Biochemist: The target is a bacterial substrate of the Dot/Icm secretion system: MTYIEYFKLQAKNLFKDYKTKTPYLDEVINDYLYEYQPQYFDIEQIILSYDIDEDNFSLMKAQHIIALIVGFHKWADLLKASEFELELAKLLIDNYDKVYVEDWEMYIAGVERDNSISIDPQSKLEIFKQVFLGIES

The binder is a nanobody, starting from this sequence: QLQLVESGGGLVQAGGSMRLSCAASGSVSPVYTGWHRQAPGKQRELVAAIFASQTMYDDSVKGRFTISRDNTKNTVYLQMNSLKVEDTAVYYCARQDLFDSDRRYWGQGTQVTVSS

Predicted starting complex, target first:
Amino acid sequence: MTYIEYFKLQAKNLFKDYKTKTPYLDEVINDYLYEYQPQYFDIEQIILSYDIDEDNFSLMKAQHIIALIVGFHKWADLLKASEFELELAKLLIDNYDKVYVEDWEMYIAGVERDNSISIDPQSKLEIFKQVFLGIES
Amino acid sequence: QLQLVESGGGLVQAGGSMRLSCAASGSVSPVYTGWHRQAPGKQRELVAAIFASQTMYDDSVKGRFTISRDNTKNTVYLQMNSLKVEDTAVYYCARQDLFDSDRRYWGQGTQVTVSS
């Protein structure tokens, strides 16, 4: 499976989790809320974190959310990424319960700023593995 | 707390070679290590740096100096060949903090003196 096929699969899986949406009446607020029976993602946390419109969610929106989770601004940027960038993105999504993309982004931006350097994608991948996952390169 | 110890400095004839070592205490993964130098009356300048698989060199040392690391010893080396009198300086290693990228640690420095 290529990295792009992997991320397309993740988007389909997120959309499957969304499609488990069922309305229920919350008696405390006297209004309808949604509940989910997700298989792949913590869909409720994702909805809150990304301010998702639960009434207007599509596979294209799921692709966009997957891109955001792994540190791209949009899906098109993910499709153009190098193999090293895509491997890093895969590690981010596979470890999202241990590592937040914002912490990684702050860390690596600080290193680049303090050293006046643009770090190449291969070196970013190696640094991420060592620092955030504790894996020797 | 991270401690960095430079070693390997000393006196060497122009054209000679010397290897500097930067050892880190504790279980610290060497994500970034830079070698800097400061000659008398001059500002501290970056000489070489290593970021995982990416290395960088100041133009004045390219082809003569090589930075490398040994993860099993938590140590980064600077191999200096074809030394010139202009390379005379105190050499410092620096490392970025593992959890706070704004925080940089420095060693105490090791003197390198190149005589003609």
């Amino acid at each position: 499976m290529t990295y792009i096929e992997y991320f397309k699969l993740q988007a389909k899986n997120l959309f499957k989790d969304y499609k488990t949406k069922t309305p229920y009446l919350d008696e405390v607020i006297n209004d309808y809320l949604y509940e989910y029976q997700p298989q792949y993602f913590d869909i409720e946390q994702i909805i809150l974190s990304y301010d998702i419109d639960e009434d207007n969610f599509s596979l294209m929106k799921a692709q966009h959310i997957i891109a955001l989770i792994v540190g791209f601004h949009k899906w098109a940027d993910l499709l153009k990424a190098s193999e090293f960038e895509l491997e890093l993105a895969k590690l981010l999504i596979d470890n999202y319960d241990k590592v937040y993309v914002e912490d990684w982004e702050m860390y690596i931006a600080g290193v680049e700023r303090d050293n006046s350097i643009s770090i190449d994608p291969q070196s970013k991948l190696e640094i991420f593995k060592q620092v955030f996952l504790g894996i020797e390169s | 707390q991270l401690q960095l110890v430079e070693s390997g400095g000393g006196l060497v004839q122009a054209g000679g070679s010397m290897r500097l070592s930067c050892a880190a205490s504790g279980s610290v993964s060497p994500v970034y290590t830079g070698w800097h130098r400061q000659a008398p009356g001059k500002q501290r300048e970056l000489v070489a740096a290593i970021f995982a698989s990416q290395t960088m060199y100041d133009d004045s040392v390219k082809g003569r100096f090589t930075i490398s690391r040994d993860n099993t010893k938590n140590t980064v080396y600077l191999q200096m060949n074809s030394l010139k009198v202009e390379d005379t300086a105190v050499y410092y290693c620096a490392r970025q903090d593992l959890f706070d990228s704004d925080r940089r640690y420095w060693g105490q420095g090791t003197q390198v003196t190149v005589s003609s």

How does it sit on the target?

Structural biologist: It has no reliable placement, so its contacts are unknown. Every structure and outcome here comes from prediction rather than measurement. Numbering runs sequentially along each chain, without an antibody scheme. Each step mutates the parent, meaning the best design so far, and is compared with it.

Biochemist: What does F51R do, in the nanobody's CDR2?

Structural biologist: Phe51 has no assignable partners. With arginine, predicted affinity decreases. The placement stays uncertain, so contacts cannot explain the loss.

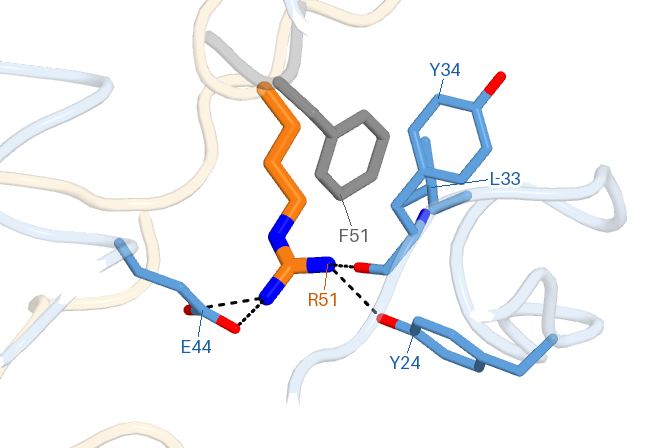
F51R, with the old binder laid onto the new pose, the old side chain gray, the new one orange, and target Tyr24, Leu33, Tyr34 and Glu44 blue. Only one of the repeated predictions is pictured each time, with dashes for its possible hydrogen bonds; a bond that most other predictions lack is treated as absent in the text.

Biochemist: And A52R, next door?

Structural biologist: Trading a methyl group for a long, positive side chain lowers predicted affinity. Neither version docks convincingly.

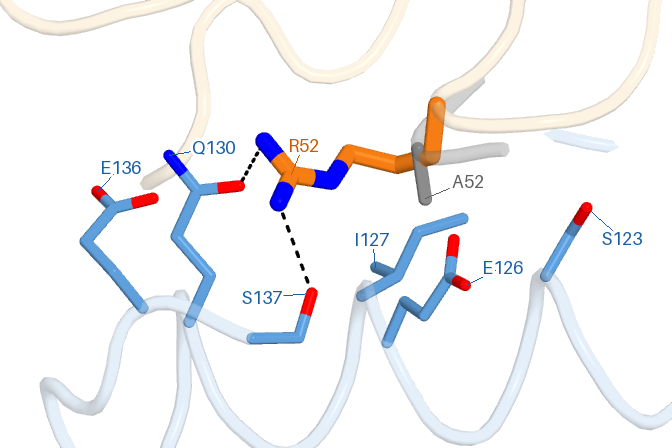
A52R with target Ser123, Glu126, Ile127 and Gln130.

Biochemist: What about F51N+L98F?

Structural biologist: That removes a ring from CDR2 and adds one to CDR3. Predicted affinity decreases, and I cannot separate the two effects or place either residue.

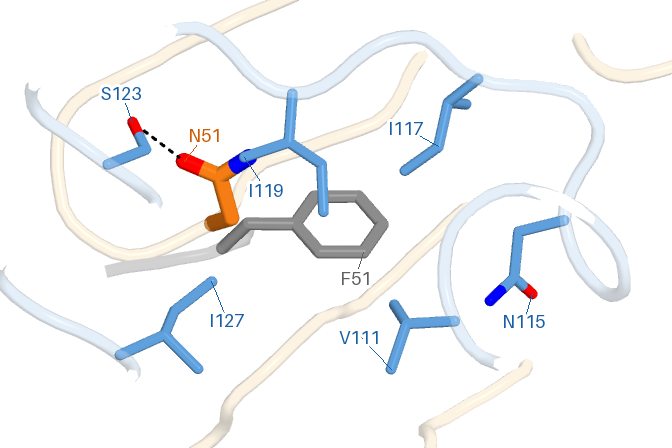
F51N with target Val111, Asn115, Ile117, Ile119 and Ile127.

Biochemist: How does A52W fare?

Structural biologist: Alanine gives way to the bulkiest side chain, and predicted affinity falls. The pose is still unresolved, but taken with arginine, this may mean position 52 has little room.

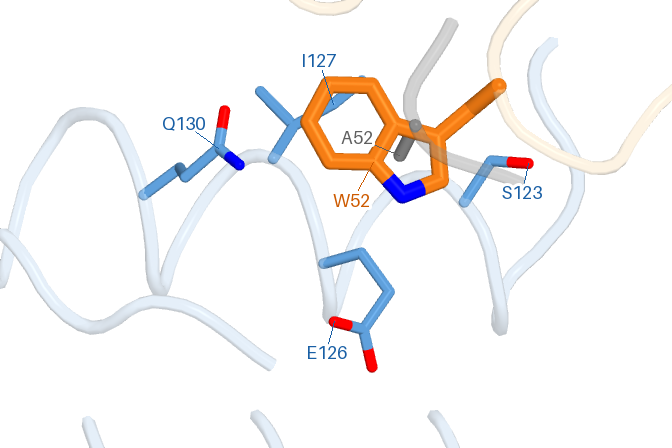
A52W with target Ser123, Glu126, Ile127 and Gln130.

Biochemist: And S29Y+S53K?

Structural biologist: A CDR1 serine becomes aromatic and a CDR2 serine becomes positive. The pair decreases predicted affinity, with no trustworthy interface to show why.

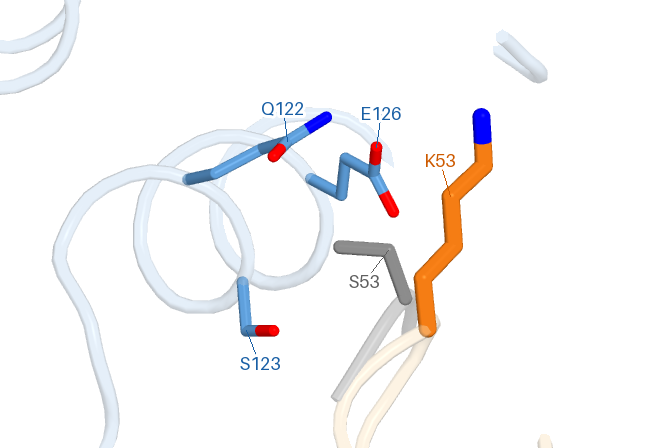
S53K with target Gln122, Ser123 and Glu126.

Biochemist: What happens with Q54R?

Structural biologist: A neutral amide in CDR2 is exchanged for a charged group. Predicted affinity goes down, and the nanobody's position remains in doubt.

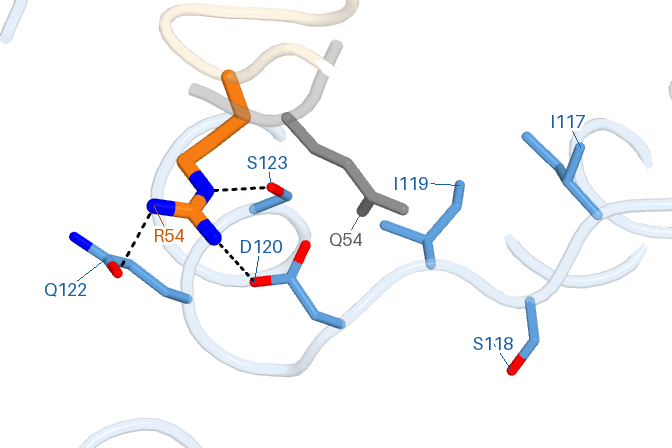
Q54R with target Ile117, Ser118, Ile119 and Asp120.

Biochemist: How about F51I+Q96K?

Structural biologist: Position 51 stays hydrophobic but shrinks, while CDR3 gains a lysine. Predicted affinity is about unchanged, again without a dependable pose. Both mutations could be neutral, or they could cancel.

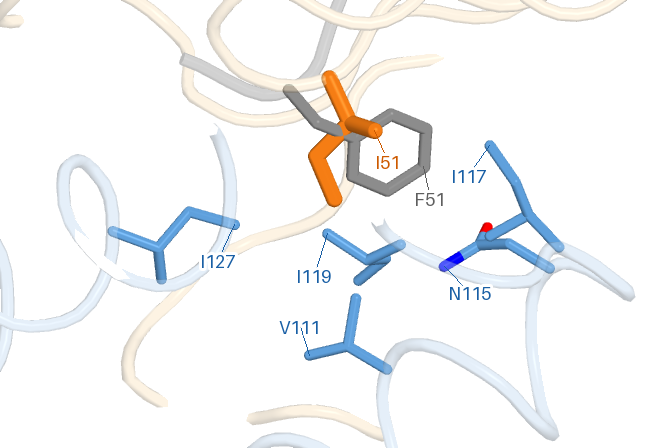
F51I with target Val111, Asn115, Ile117, Ile119 and Ile127.

Biochemist: And V31S, in CDR1?

Structural biologist: A small hydrophobic residue turns polar, and predicted affinity decreases. Valine's nonpolar surface may matter, although neither model is firm enough to show how. The starting design is still the parent.

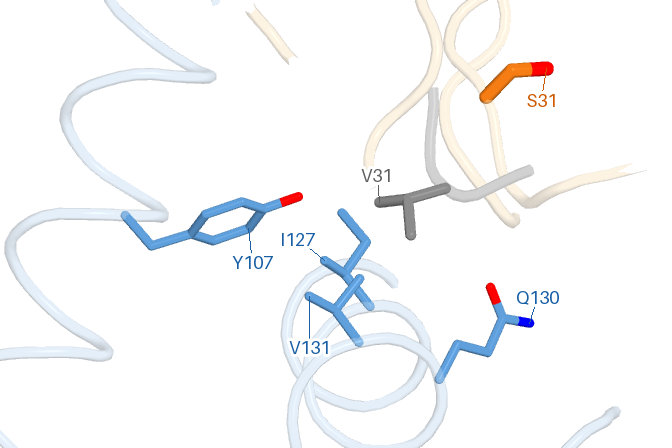
V31S with target Tyr107, Ile127, Gln130 and Val131.

Biochemist: What does P30F+F51I do?

Structural biologist: It replaces Pro30 in CDR1 and Phe51 in CDR2, neither with known partners. Predicted affinity increases greatly, and this becomes the parent. The nanobody now has a defined pose: its Phe30 rests against target Glu126, Gln130 and Val131, and its Ile51 against target Ile119 and Ile127.

Isoleucine plausibly fits among those aliphatic side chains, while phenylalanine covers helix surface and removes proline's constraint on the loop. Neither mutation appears alone, and the earlier pairing of F51I with Q96K is neutral, so the credit belongs to the pair.

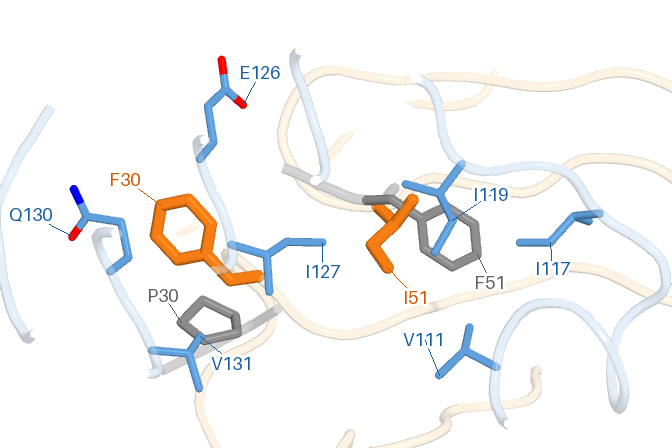
P30F+F51I with target Ile117, Ile119, Glu126, Ile127, Gln130 and Val131.

Biochemist: On that parent, what about A52T?

Structural biologist: Ala52 lies against target Ser123. Threonine increases predicted affinity and is carried forward. It hydrogen-bonds to target Ser123 and Glu126 and touches Ile127. Elsewhere, the backbone of binder Leu98 gains a hydrogen bond to target Tyr107, while binder Ser53 loses its bonds to target Glu126 and binder Tyr32 leaves target Val111.

Threonine probably suits this mixed patch by offering both a hydroxyl and a methyl in little space. That fits the losses with arginine and tryptophan, though those belong to a different parent.

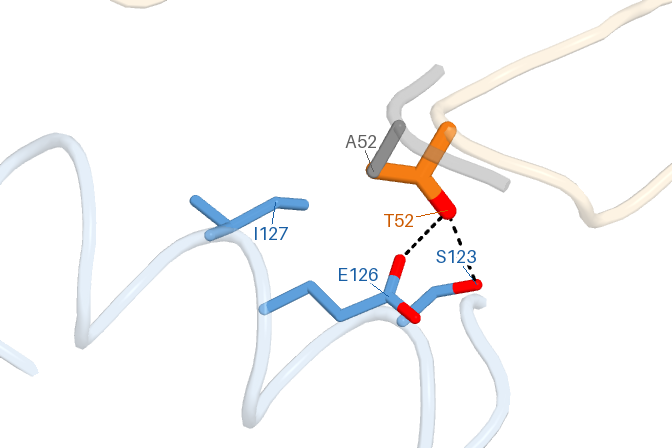
A52T with target Ser123, Glu126 and Ile127.

Biochemist: The next step is S101P, in CDR3. What follows?

Structural biologist: Ser101 contacts target Tyr107. Predicted affinity increases with proline, so the parent now includes it. Pro101 meets the same tyrosine, and binder Gln96 gains a hydrogen bond to target Asp114. Proline rings often sit well against aromatic rings, and the restricted backbone may also hold CDR3 in a useful shape.

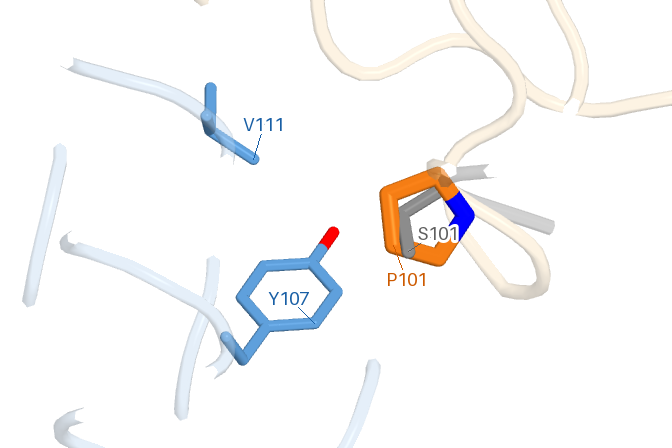
S101P with target Tyr107 and Val111.

Biochemist: And Y32F, in CDR1?

Structural biologist: Tyr32 leans on target Asn115. Removing its hydroxyl leaves predicted affinity about level, and the parent keeps tyrosine. Phe32 touches target Asn115 and Ile117, and binder Arg104 picks up contact with target Asp114. The hydroxyl seems dispensable as long as the ring remains.

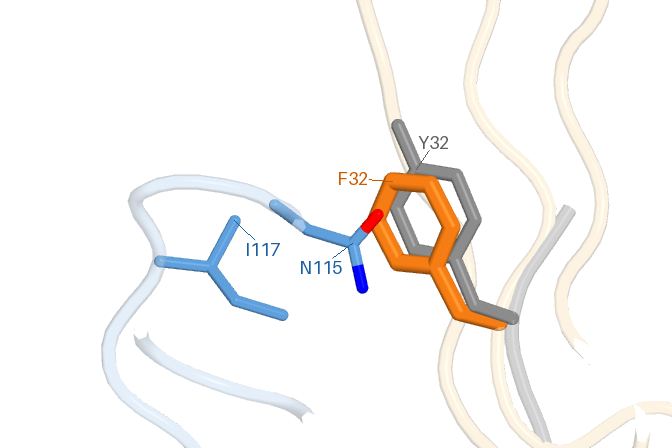
Y32F with target Asn115 and Ile117.

Biochemist: What about Y32A+Q54N?

Structural biologist: Besides Tyr32, this alters Gln54, which hydrogen-bonds to the backbone of target Ser118 and Asp120 and lies along Ile119 and Asp120. Predicted affinity decreases, so neither mutation is kept.

Ala32 only grazes target Val111 and Asn115. Asn54 stays engaged, contacting target Ile117 and Ile119 and bonding to Asp120 and Ser123, but not Ser118. Binder Phe30 and Leu46 gain contacts, whereas Val31 loses target Val111 and Ile127, and Thr52 loses its packing against target Glu126. The missing ring is a plausible cause, but the shorter amide could contribute.

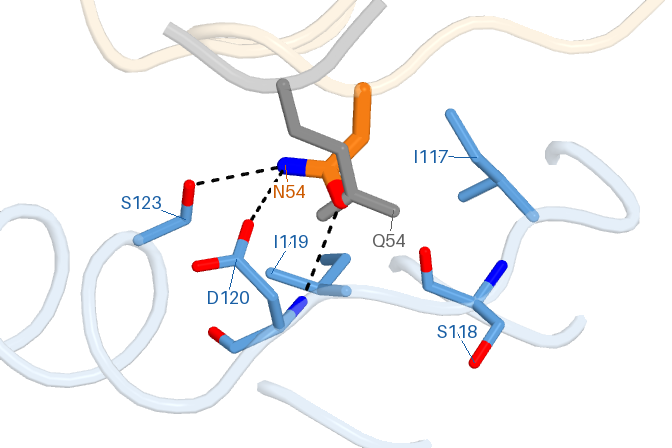
Q54N with target Ile117, Ser118, Ile119, Asp120 and Ser123.

Biochemist: How does M56Q compare?

Structural biologist: Met56, in CDR2, sits against target Ile117. There is no appreciable change in predicted affinity, and methionine stays. Glutamine reaches the same isoleucine, suggesting that a side chain of similar length can serve even with a polar tip.

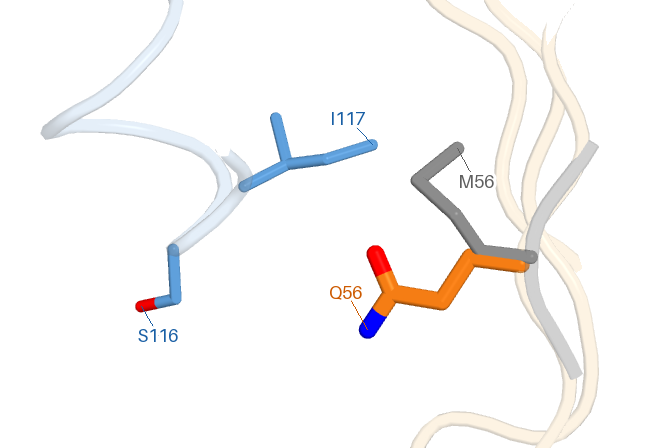
M56Q with target Ser116 and Ile117.

Biochemist: And Y32L?

Structural biologist: This again replaces the ring beside target Asn115. Predicted affinity decreases sharply, and the parent stands. Leu32 contacts target Val111, Asn115 and Ile117, but its neighbours rearrange. Binder Val31 loses target Val111 and Ile127, binder Ile51 trades target Ile117 for Ile127, and binder Phe30 and Gln96 gain contacts with target Gln130 and Val111, respectively.

Since phenylalanine is tolerated, I infer that a flat ring supports the surrounding packing better than a branched chain does. The contacts do not explain why this loss exceeds that of the variant carrying alanine.

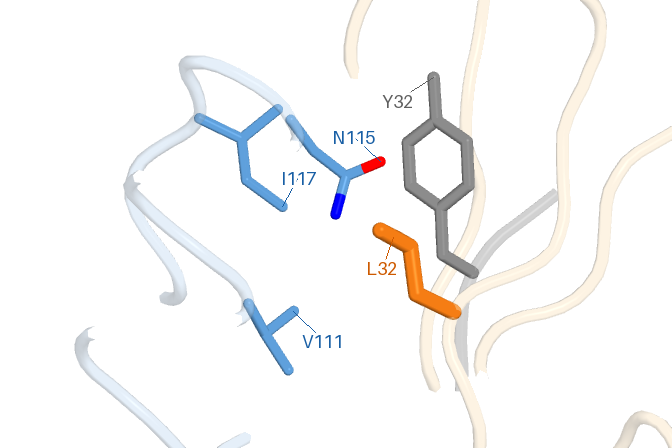
Y32L with target Val111, Asn115 and Ile117.

Biochemist: What does Q96L do?

Structural biologist: Gln96 hydrogen-bonds to target Asp114 and Asn115. Leucine brings a decrease in predicted affinity and is dropped. It merely brushes Asn115, and its side chain can form neither bond, which likely accounts for the loss. Binder Asp102 also comes close to target Asp114, pairing two negative charges, and target Val111 loses binder Val31 while gaining Pro101.

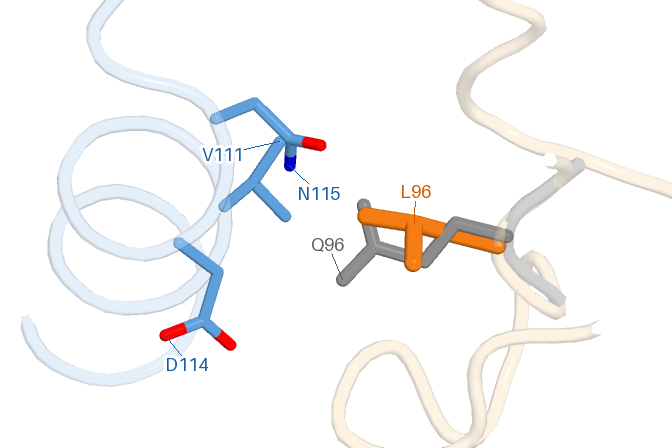
Q96L with target Val111, Asp114 and Asn115.

Biochemist: And F99R, also in CDR3?

Structural biologist: Phe99 rests on target Val131. Predicted affinity holds roughly steady, so the parent is retained. Arg99 instead hydrogen-bonds to the backbone of target Gln130, perhaps making up for the lost hydrophobic contact.

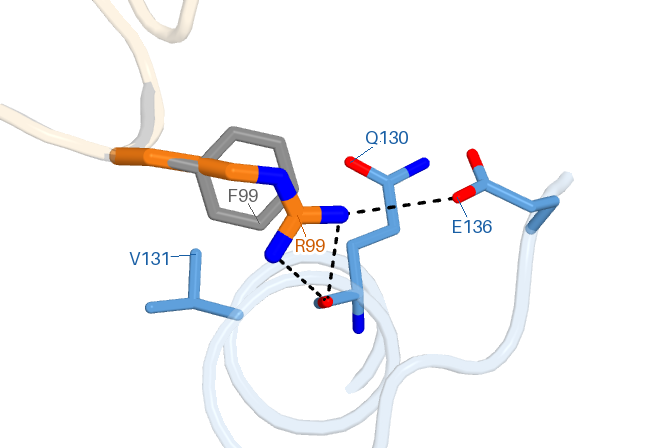
F99R with target Gln130, Val131 and Glu136.

Biochemist: Which design comes out best overall?

Structural biologist: The one carrying P30F+F51I+A52T+S101P: QLQLVESGGGLVQAGGSMRLSCAASGSVSFVYTGWHRQAPGKQRELVAAIITSQTMYDDSVKGRFTISRDNTKNTVYLQMNSLKVEDTAVYYCARQDLFDPDRRYWGQGTQVTVSS

Its predicted affinity is far above that of the start, and its interface is modelled with moderate confidence.

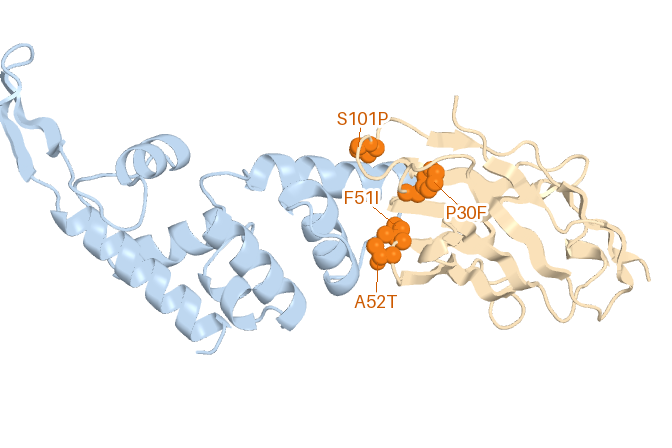
The whole final complex, with the target pale blue, the binder pale orange and the side chains that differ from the start as orange spheres.

Biochemist: So what does this target want from a binder?

Structural biologist: The predictions favor covering a hydrophobic patch formed by target Val111, Ile117, Ile119, Ile127 and Val131, across two helical stretches and the loop between them. On the binder, that means nonpolar Val31, an aromatic ring at 32, Leu98, and Ile51 together with Phe30. Phe30 is not among the final model's main contacts, so its role is less clear.

Around that patch, they favor hydrogen bonds: a compact threonine at binder position 52 for target Ser123, Gln54 for the target loop's backbone, and Gln96 for target Asp114 and Asn115. Binder Arg104 also bonds to Asn115, and proline at 101 suits target Tyr107. There is latitude at binder positions 56 and 99, which accept glutamine and arginine, respectively.

They disfavor leucine at 32 most strongly, and also leucine at 96. On the less certain evidence of the starting design, they also argue against serine at 31, arginine at 51, 52 or 54, and tryptophan at 52.